# Nanobody mutations against a DNA primase/polymerase bifunctional N-terminal domain-containing protein

The target, from Pseudonocardiaceae: MSVDHDLGTKRPTSTPVDYRRTFGWPVHWRNGTLNFVIGAGIGAVAVPRARAEQVLENLARQGCRGPALSVPTKHGSVVIFLVEADILGSDAEFLPRDVRVLTAGTSIPMPGTHGPADLARWIVPPDPQQRWLPSLTAVLAAIRSAGRYR

The starting nanobody, numbered sequentially along the chain: QVQLVETGGGLVQAGGSLRLSCAASGSLFGIFIMGWFRQAPGKEREFVATIRWIDGSTYYADSVKGRFTISRDNGKNMVYLQMHSLKPEDTAIYYCAAIGAVDEDTFKPYIYWGQGTQVTVSS

Computed backbone of the complex, before any changes:
């Protein structure tokens, strides 16, 4: 086993950003993949790629840009927006049918240290200098506005 | 369905070399990553090496970097793990894996596993 000579400790599999230390995000390594469990004040909204471009533009225009990652599904890519969770009652019933607010406890793949071997990719990476997330309400509003432009 | 069959395991002396092969049969539609994982007795399965199916990009666990090489044969749906400088701590059942898209409802990746091949590295 090769290590840096007396200068440091051997690190395990690393990521470009240490999500737990930098953001307090509940990530877990499992079978060589990094997973993020939704909950503890952090929510997520899954939007098909076809809608996600306009949603990203709306969020950027409103100054509500936050982390968004892409994952592949059998029917195409889905973009997952990370949000500060708030109460979501009957308002979820007015979303497009292909948009989902993810349930607490849902595990999603996260970009790790594997680059092109990761399933998930950041579209808007998290900012180590700014830990705040847009509110669920703001992201849902941007989604509803995206539907109106069509 | 994809089926994965590993071959090439065996007993080898420390410092030795071994090459594992994984034959994939069935449809690889929707498979994005192929790779090798291993499980030592009493331990959890751990990542060893992966290769992205589309472009051949490779990635390795820190514990095997510089000693193991993953490769593929596009024409034969074969994935290989060339292992050099083997150590007793490399002793494990080695599993070939194929990792596909996530399920739209649960966001869990579809993972297909082979039956495994034993690698034993003696002192």
């Amino acid at each position: 086993m090769s290590v840096d000579h007396d200068l440091g400790t051997k690190r395990p599999t690393s990521t470009p950003v240490d999500y737990r230390r930098t953001f307090g995000w509940p990530v877990h390594w499992r079978n060589g993949t990094l997973n993020f469990v939704i909950g503890a004040g952090i929510g997520a909204v899954a939007v098909p790629r076809a809608r996600a471009e306009q949603v990203l533009e709306n969020l950027a225009r409103q100054g509500c840009r936050g982390p968004a990652l892409s994952v592949p599904t059998k029917h195409g890519s889905v973009v997952i927006f990370l949000v500060e969770a708030d109460i979501l009652g009957s308002d979820a019933e007015f979303l497009p049918r292909d948009v989902r607010v993810l349930t607490a406890g849902t595990s999603i793949p996260m970009p790790g240290t594997h680059g092109p071997a990761d399933l998930a990719r950041w579209i808007v990476p998290p900012d180590p200098q700014q830990r705040w997330l847009p509110s669920l309400t703001a992201v849902l509003a941007a989604i509803r506005s995206a539907g109106r432009y069509r | 369905q994809v089926q994965l069959v590993e071959t090439g395991g065996g007993l080898v002396q420390a410092g030795g070399s071994l090459r594992l092969s994984c034959a994939a049969s069935g449809s690889l539609f929707g498979i994005f990553i192929m790779g090798w994982f291993r499980q030592a007795p009493g331990k959890e399965r751990e990542f060893v090496a992966t290769i992205r199916w589309i472009d051949g990009s490779t990635y390795y666990a820190d514990s095997v970097k510089g000693r193991f090489t993953i490769s593929r044969d596009n024409g034969k749906n074969m994935v290989y793990l060339q292992m050099h400088s083997l150590k007793p701590e490399d002793t494990a059942i080695y599993y070939c894996a194929a990792i596909g898209a996530v399920d739209e409802d649960t966001f869990k990746p579809y993972i297909y596993w082979g039956q495994g091949t034993q690698v034993t590295v003696s002192s």

Every structure and outcome here comes from computation, and no affinity has been measured.

## T50I

Q: What does T50I in CDR2 do?

A: The mutant is expected to be a weaker binder than the parent sequence. Thr50 has no consistent partner, whereas Ile50 rests against the target's Ala117. That added hydrophobic contact does not explain the loss, and the mutation is dropped.

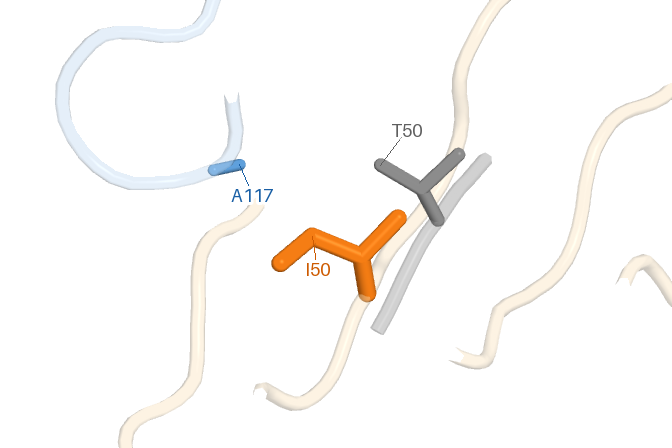
T50I beside the target's Ala117, with the old side chain gray, the new one orange and target residues blue. Here and below, any dashes link polar atoms that lie close in one sampled model; only those that persist from model to model count as bonds in the text.

## I99V

Q: How does I99V in CDR3 compare?

A: Predicted binding is about the same. Valine is a carbon shorter than isoleucine but still meets the target's Leu119, which probably preserves the hydrophobic pairing. The parent sequence keeps Ile99.

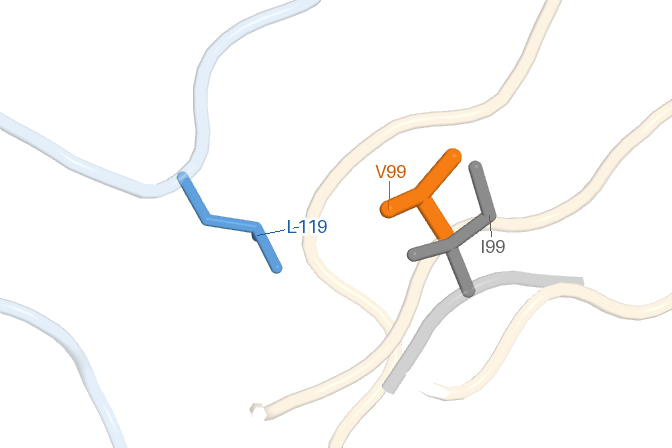
I99V with the target's Leu119.

## S57G and F107V

Q: What follows from S57G in CDR2 with F107V in CDR3?

A: A weaker binder is expected, and neither mutation is kept. Ser57 has no regular partner, but Phe107 lies against the target's Ala46, Ile80, Leu102 and Ile108. Valine may be too small for that hydrophobic patch, though the mutant cannot be placed reliably and Gly57 could also contribute.

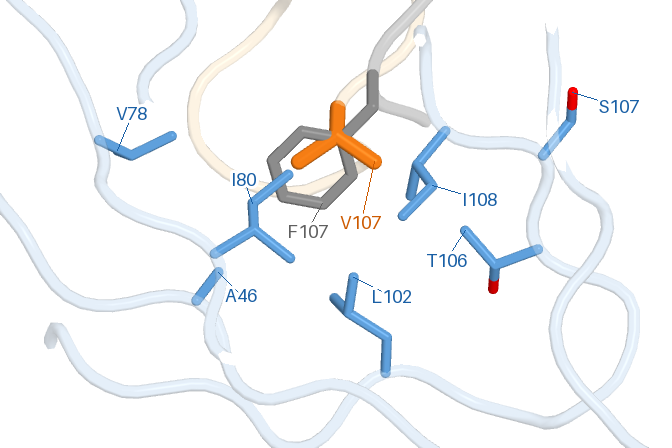
F107V among target residues including Ala46, Ile80, Leu102 and Ile108.

## I99E and F107V

Q: And if F107V is paired with I99E?

A: This mutant is also expected to be a weaker binder, so the parent sequence stands. Its position on the target is uncertain. Besides shrinking the ring at 107, it puts a negative charge where Ile99 meets the target's Leu119, and either change could cost hydrophobic contact.

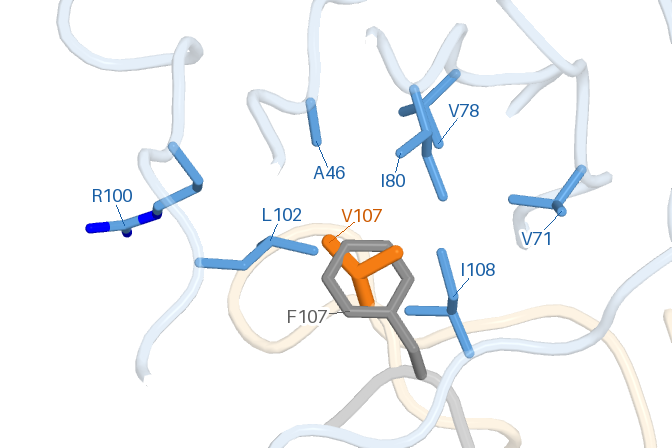
F107V near the target's Ala46, Ile80, Leu102 and Ile108.

## Y59W and I99R

Q: What comes of Y59W in CDR2 together with I99R?

A: The pair is expected to make a much weaker binder and is discarded. In the parent sequence, Tyr59 contacts the target's His114 and Ile99 its Leu119. Tryptophan might crowd the first site, and charged arginine may suit the second poorly, but no dependable arrangement emerges to test either idea.

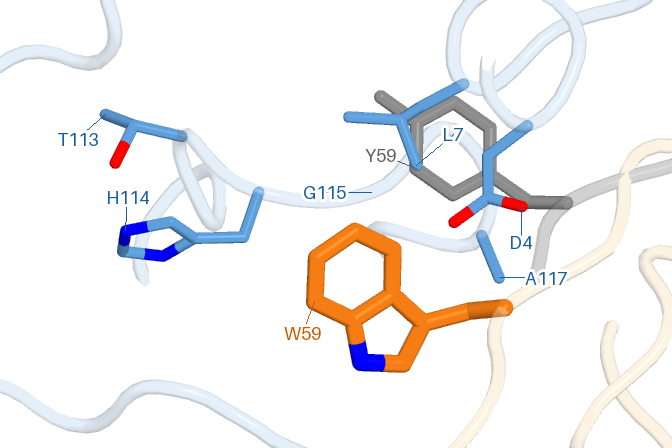
Y59W near the target's Thr113, His114 and Ala117.

## R52L and V102Q

Q: How does R52L in CDR2 fare with V102Q in CDR3?

A: We should expect a weaker binder, and both are set aside. Arg52 only grazes the target's Pro116 and Asp118. Val102 does more, nestling against the target's Val71 and Pro109 and forming a backbone-to-backbone hydrogen bond with Pro72. Polar glutamine may fit these nonpolar neighbours badly, although the mutant's contacts are unresolved.

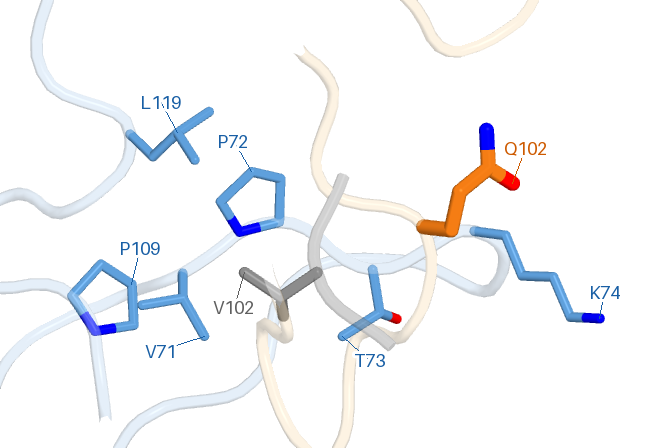
V102Q laid onto the earlier design's pose, near the target's Val71, Pro72 and Pro109.

## F32N and I54R

Q: Do F32N in CDR1 and I54R in CDR2 change anything?

A: The mutant is expected to bind about as well as the parent sequence, which is retained. Phe32 touches the target's Pro72 and Leu119, while the smaller Asn32 reaches only Pro72. Neither residue at 54 engages the target consistently. A ring at 32 therefore seems dispensable in this setting.

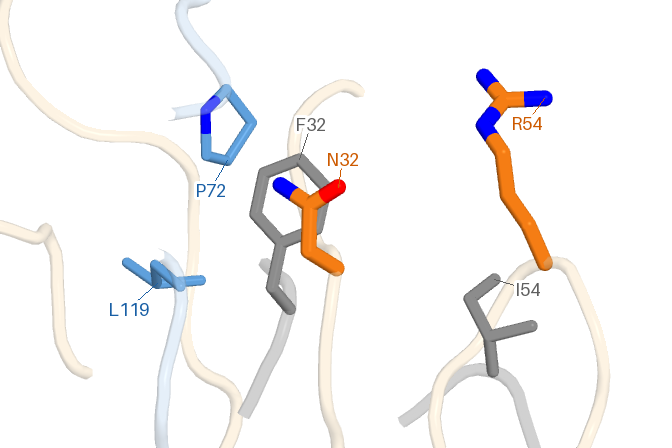
F32N and I54R, with the target's Pro72 and Leu119.

## D105Y and P109W

Q: What happens when CDR3 takes D105Y and P109W?

A: Together they give what is expected to be a weaker binder, and neither stays. Asp105 hydrogen-bonds through its backbone to the target's Arg100, and the binder's Pro109 leans on the target's Leu119. Two bulky rings could disturb the loop's fit, but the modelled complex is too uncertain to show how.

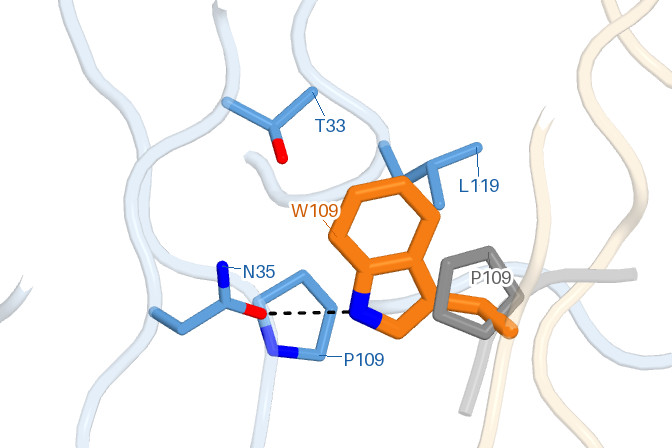
P109W near the target's Thr33, Asn35, Pro109 and Leu119.

## R52H and T106K

Q: What about R52H with T106K in CDR3?

A: A weaker binder is the expectation, leaving the parent sequence unchanged. Arg52 brushes the target's Pro116 and Asp118, and the binder's Thr106 skims the target's Thr106 and Ser107. These light contacts offer little explanation, and the mutant has no trustworthy placement.

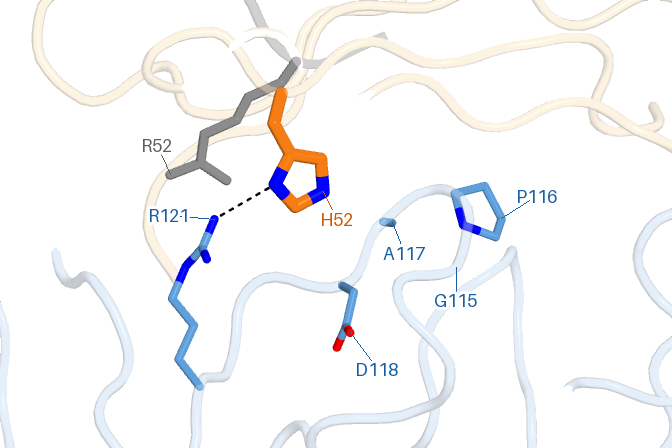
R52H near the target's Pro116, Asp118 and Arg121.

## I99F and A101Y

Q: What is the effect of I99F and A101Y in CDR3?

A: The mutant is expected to be a stronger binder and becomes the parent sequence. Phe99 keeps the target's Leu119 and adds Thr33. Tyr101 keeps alanine's partners, Pro72 and Thr73, and extends to Lys74, while the binder's Val102 now also presses on Pro72. The larger rings plausibly cover surface that was left open, though their separate shares are unknown.

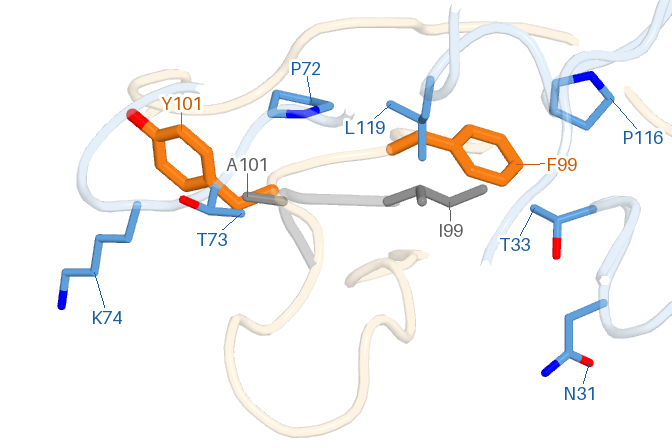
I99F and A101Y with the target's Thr33, Pro72, Thr73, Lys74 and Leu119.

## V102M and F107Y

Q: Where do V102M and F107Y lead?

A: They lead to an expected weaker binder and are not adopted. Met102 retains valine's contacts with the target's Val71 and Pro72, including the backbone hydrogen bond, and adds Pro109 and Leu119. Tyr107 keeps Ile80, Leu102 and Ile108, gains Val71, and hydrogen-bonds to Arg100 where phenylalanine lay against it. The binder's Lys108 also escapes the like charge of the target's Arg30. These apparent gains leave the outcome unexplained, though a hydroxyl could be costly in a hydrophobic patch.

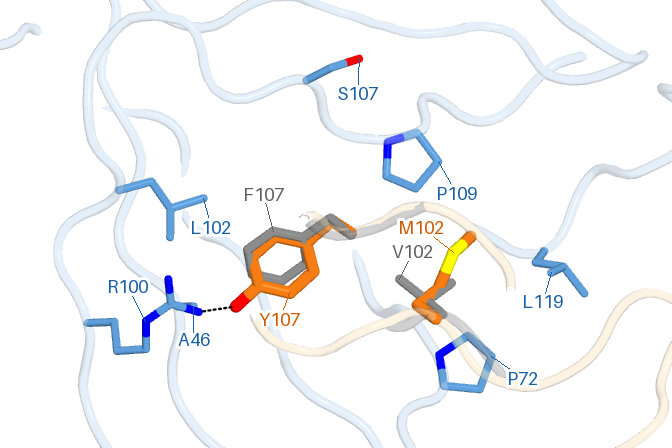
V102M and F107Y with target residues including Pro72, Arg100, Leu102 and Leu119.

## P109A

Q: What does P109A do by itself?

A: It is expected to yield a stronger binder and is carried forward. Proline sits against the target's Leu119, whereas alanine only skims Thr33, Pro109 and Leu119, and the nanobody shifts. Its Phe29 gains the target's Lys74, Phe99 gains Ala117, and framework Phe37 trades Gly32 for His114. Phe47 loses His114, and Arg52 loses a hydrogen bond to the Asp118 backbone. Removing proline's rigid ring may let the whole interface settle more favorably.

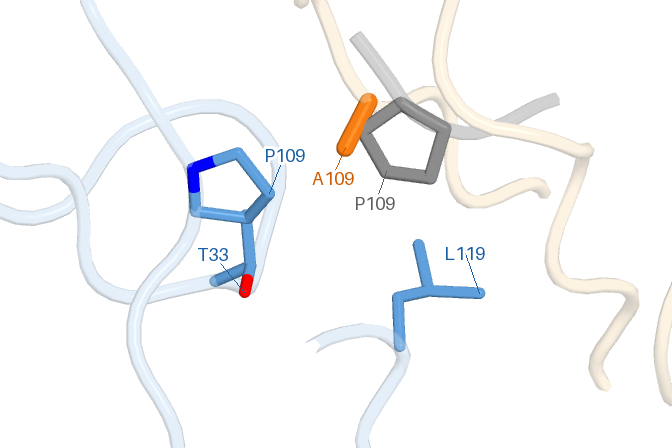
P109A with the target's Thr33, Pro109 and Leu119.

## G30N and F32Y

Q: How does CDR1 respond to G30N and F32Y?

A: A stronger binder is expected, and both join the parent sequence. Asn30, like glycine, hardly reaches the target's Lys74. Phe32 by now contacts only Pro72, while Tyr32 spans Pro72 and Leu119. The binder's Phe29 loosens its hold on Lys74. Tyrosine's longer reach may help, but its effect cannot be separated from that of Asn30.

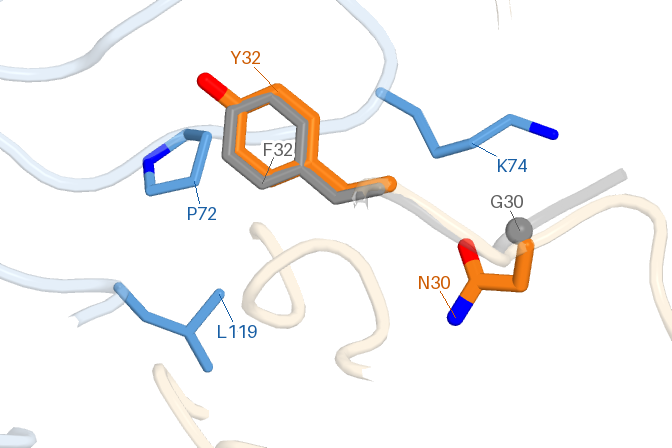
G30N and F32Y with the target's Pro72, Lys74 and Leu119.

## F29S and I33S

Q: What results from F29S and I33S, also in CDR1?

A: This mutant is expected to be a stronger binder, and it replaces the parent sequence. Residue 29 grazes the target's Lys74 before and after, and residue 33 has no lasting partner in either form. Elsewhere, framework Phe47 gains the target's Ala117 and Tyr59 loses Pro116. The serines' own contacts do not account for the gain, so trimming these hydrophobic side chains may act indirectly.

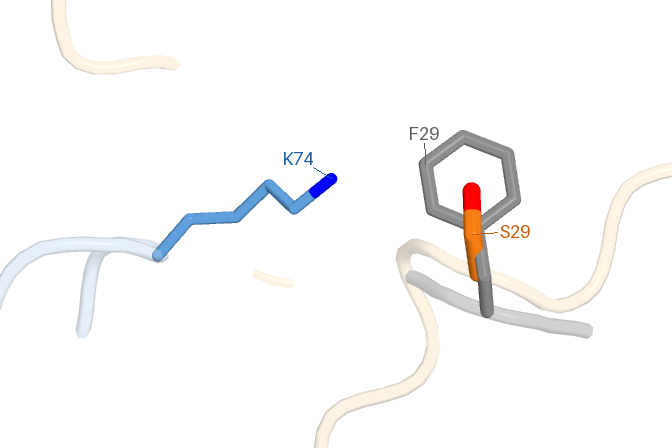
F29S beside the target's Lys74.

## S29Y

Q: Does S29Y make a difference?

A: Expected binding is essentially unchanged, so Ser29 stays. Tyrosine turns a glancing touch on the target's Lys74 into close contact and a hydrogen bond, and the nanobody shifts. The new bond may merely replace bonds that lysine would otherwise make with water.

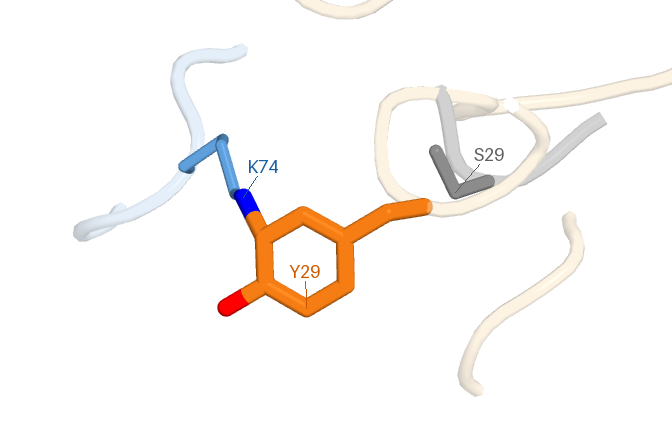
S29Y beside the target's Lys74.

## F99I and F107M

Q: What happens with F99I and F107M?

A: A much weaker binder is expected, and both phenylalanines stay. Phe99 covers the target's His114, Ala117 and Leu119, but isoleucine holds only Leu119. Met107 keeps the target's Leu102, Thr106 and Ile108 while giving up Ala46, Ile80 and Arg100. In the framework, Glu44 loses its contact and hydrogen bonding with the target's Thr13, and Trp113 loses His114, although Tyr59 in CDR2 regains Pro116. Hydrophobic character alone apparently cannot replace both broad rings.

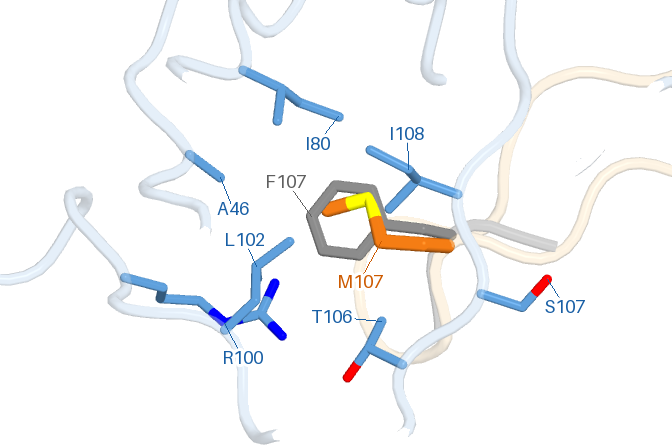
F107M among target residues including Ala46, Ile80, Arg100, Leu102 and Ile108.

## Y110P

Q: How does Y110P in CDR3 turn out?

A: The mutant is expected to be a weaker binder and is not kept. Neither residue holds on to the target, so contacts give no reason. Proline restricts the backbone and lacks an amide hydrogen, which might distort the loop.

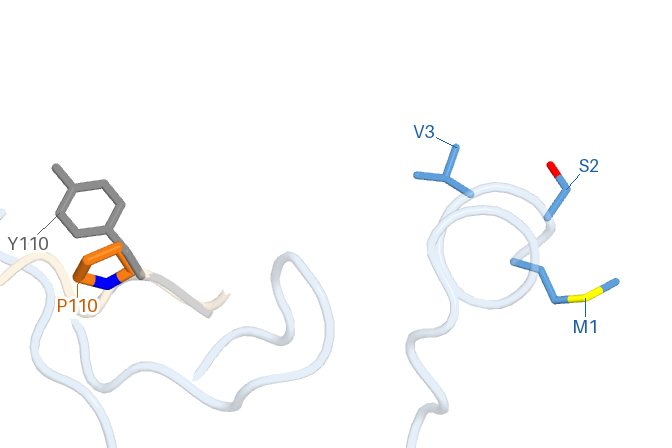
Y110P with the target's Met1, Ser2 and Val3.

## The resulting design

The best design carries F29S, G30N, F32Y, I33S, I99F, A101Y and P109A. It is expected to be a much stronger binder than the starting nanobody, and its interface is modelled with confidence.

Its sequence: QVQLVETGGGLVQAGGSLRLSCAASGSLSNIYSMGWFRQAPGKEREFVATIRWIDGSTYYADSVKGRFTISRDNGKNMVYLQMHSLKPEDTAIYYCAAFGYVDEDTFKAYIYWGQGTQVTVSS

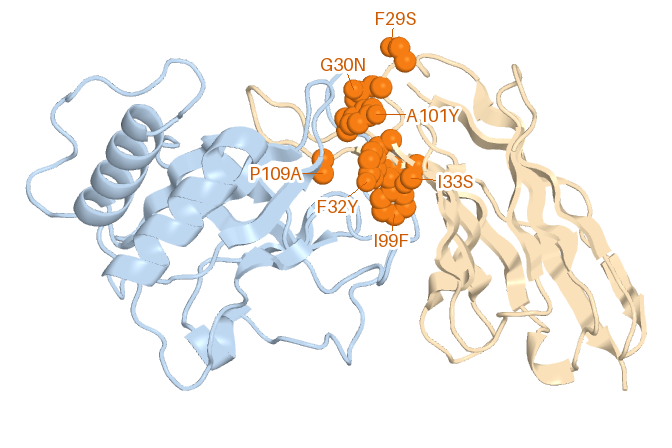
The final complex, with the target pale blue, the binder pale orange and side chains that differ from the start as orange spheres.

## What this target wants

The predictions favor an interface led by an aromatic-rich CDR3. Phe107 covers the target's hydrophobic patch of Ala46, Ile80, Leu102 and Ile108, Phe99 spans His114, Ala117 and Leu119, and Tyr101 lies along Pro72 to Lys74. Compact, nonpolar Val102 meets Val71, Pro72 and Leu119 and bonds to the Pro72 backbone. Glu104 hydrogen-bonds to Thr73 and His75, and the backbones of Glu104 and Asp105 engage Arg100. At binder position 109, alanine is preferred to proline.

Around this core, the favored design has Tyr32 on the target's Pro72 and Leu119, with small polar residues at 29, 30 and 33, though tyrosine does as well at 29. The framework contributes too: Phe37, Phe47 and Trp113 cover the target's His114 to Ala117 stretch, and Glu44 hydrogen-bonds to Thr13.

The predictions discourage isoleucine at 50 and proline at 110. On evidence from paired mutations only, they also argue against charge at 99, bulk at 109, and replacing Arg52, Val102 or Phe107. Extra contacts alone do not guarantee stronger predicted binding.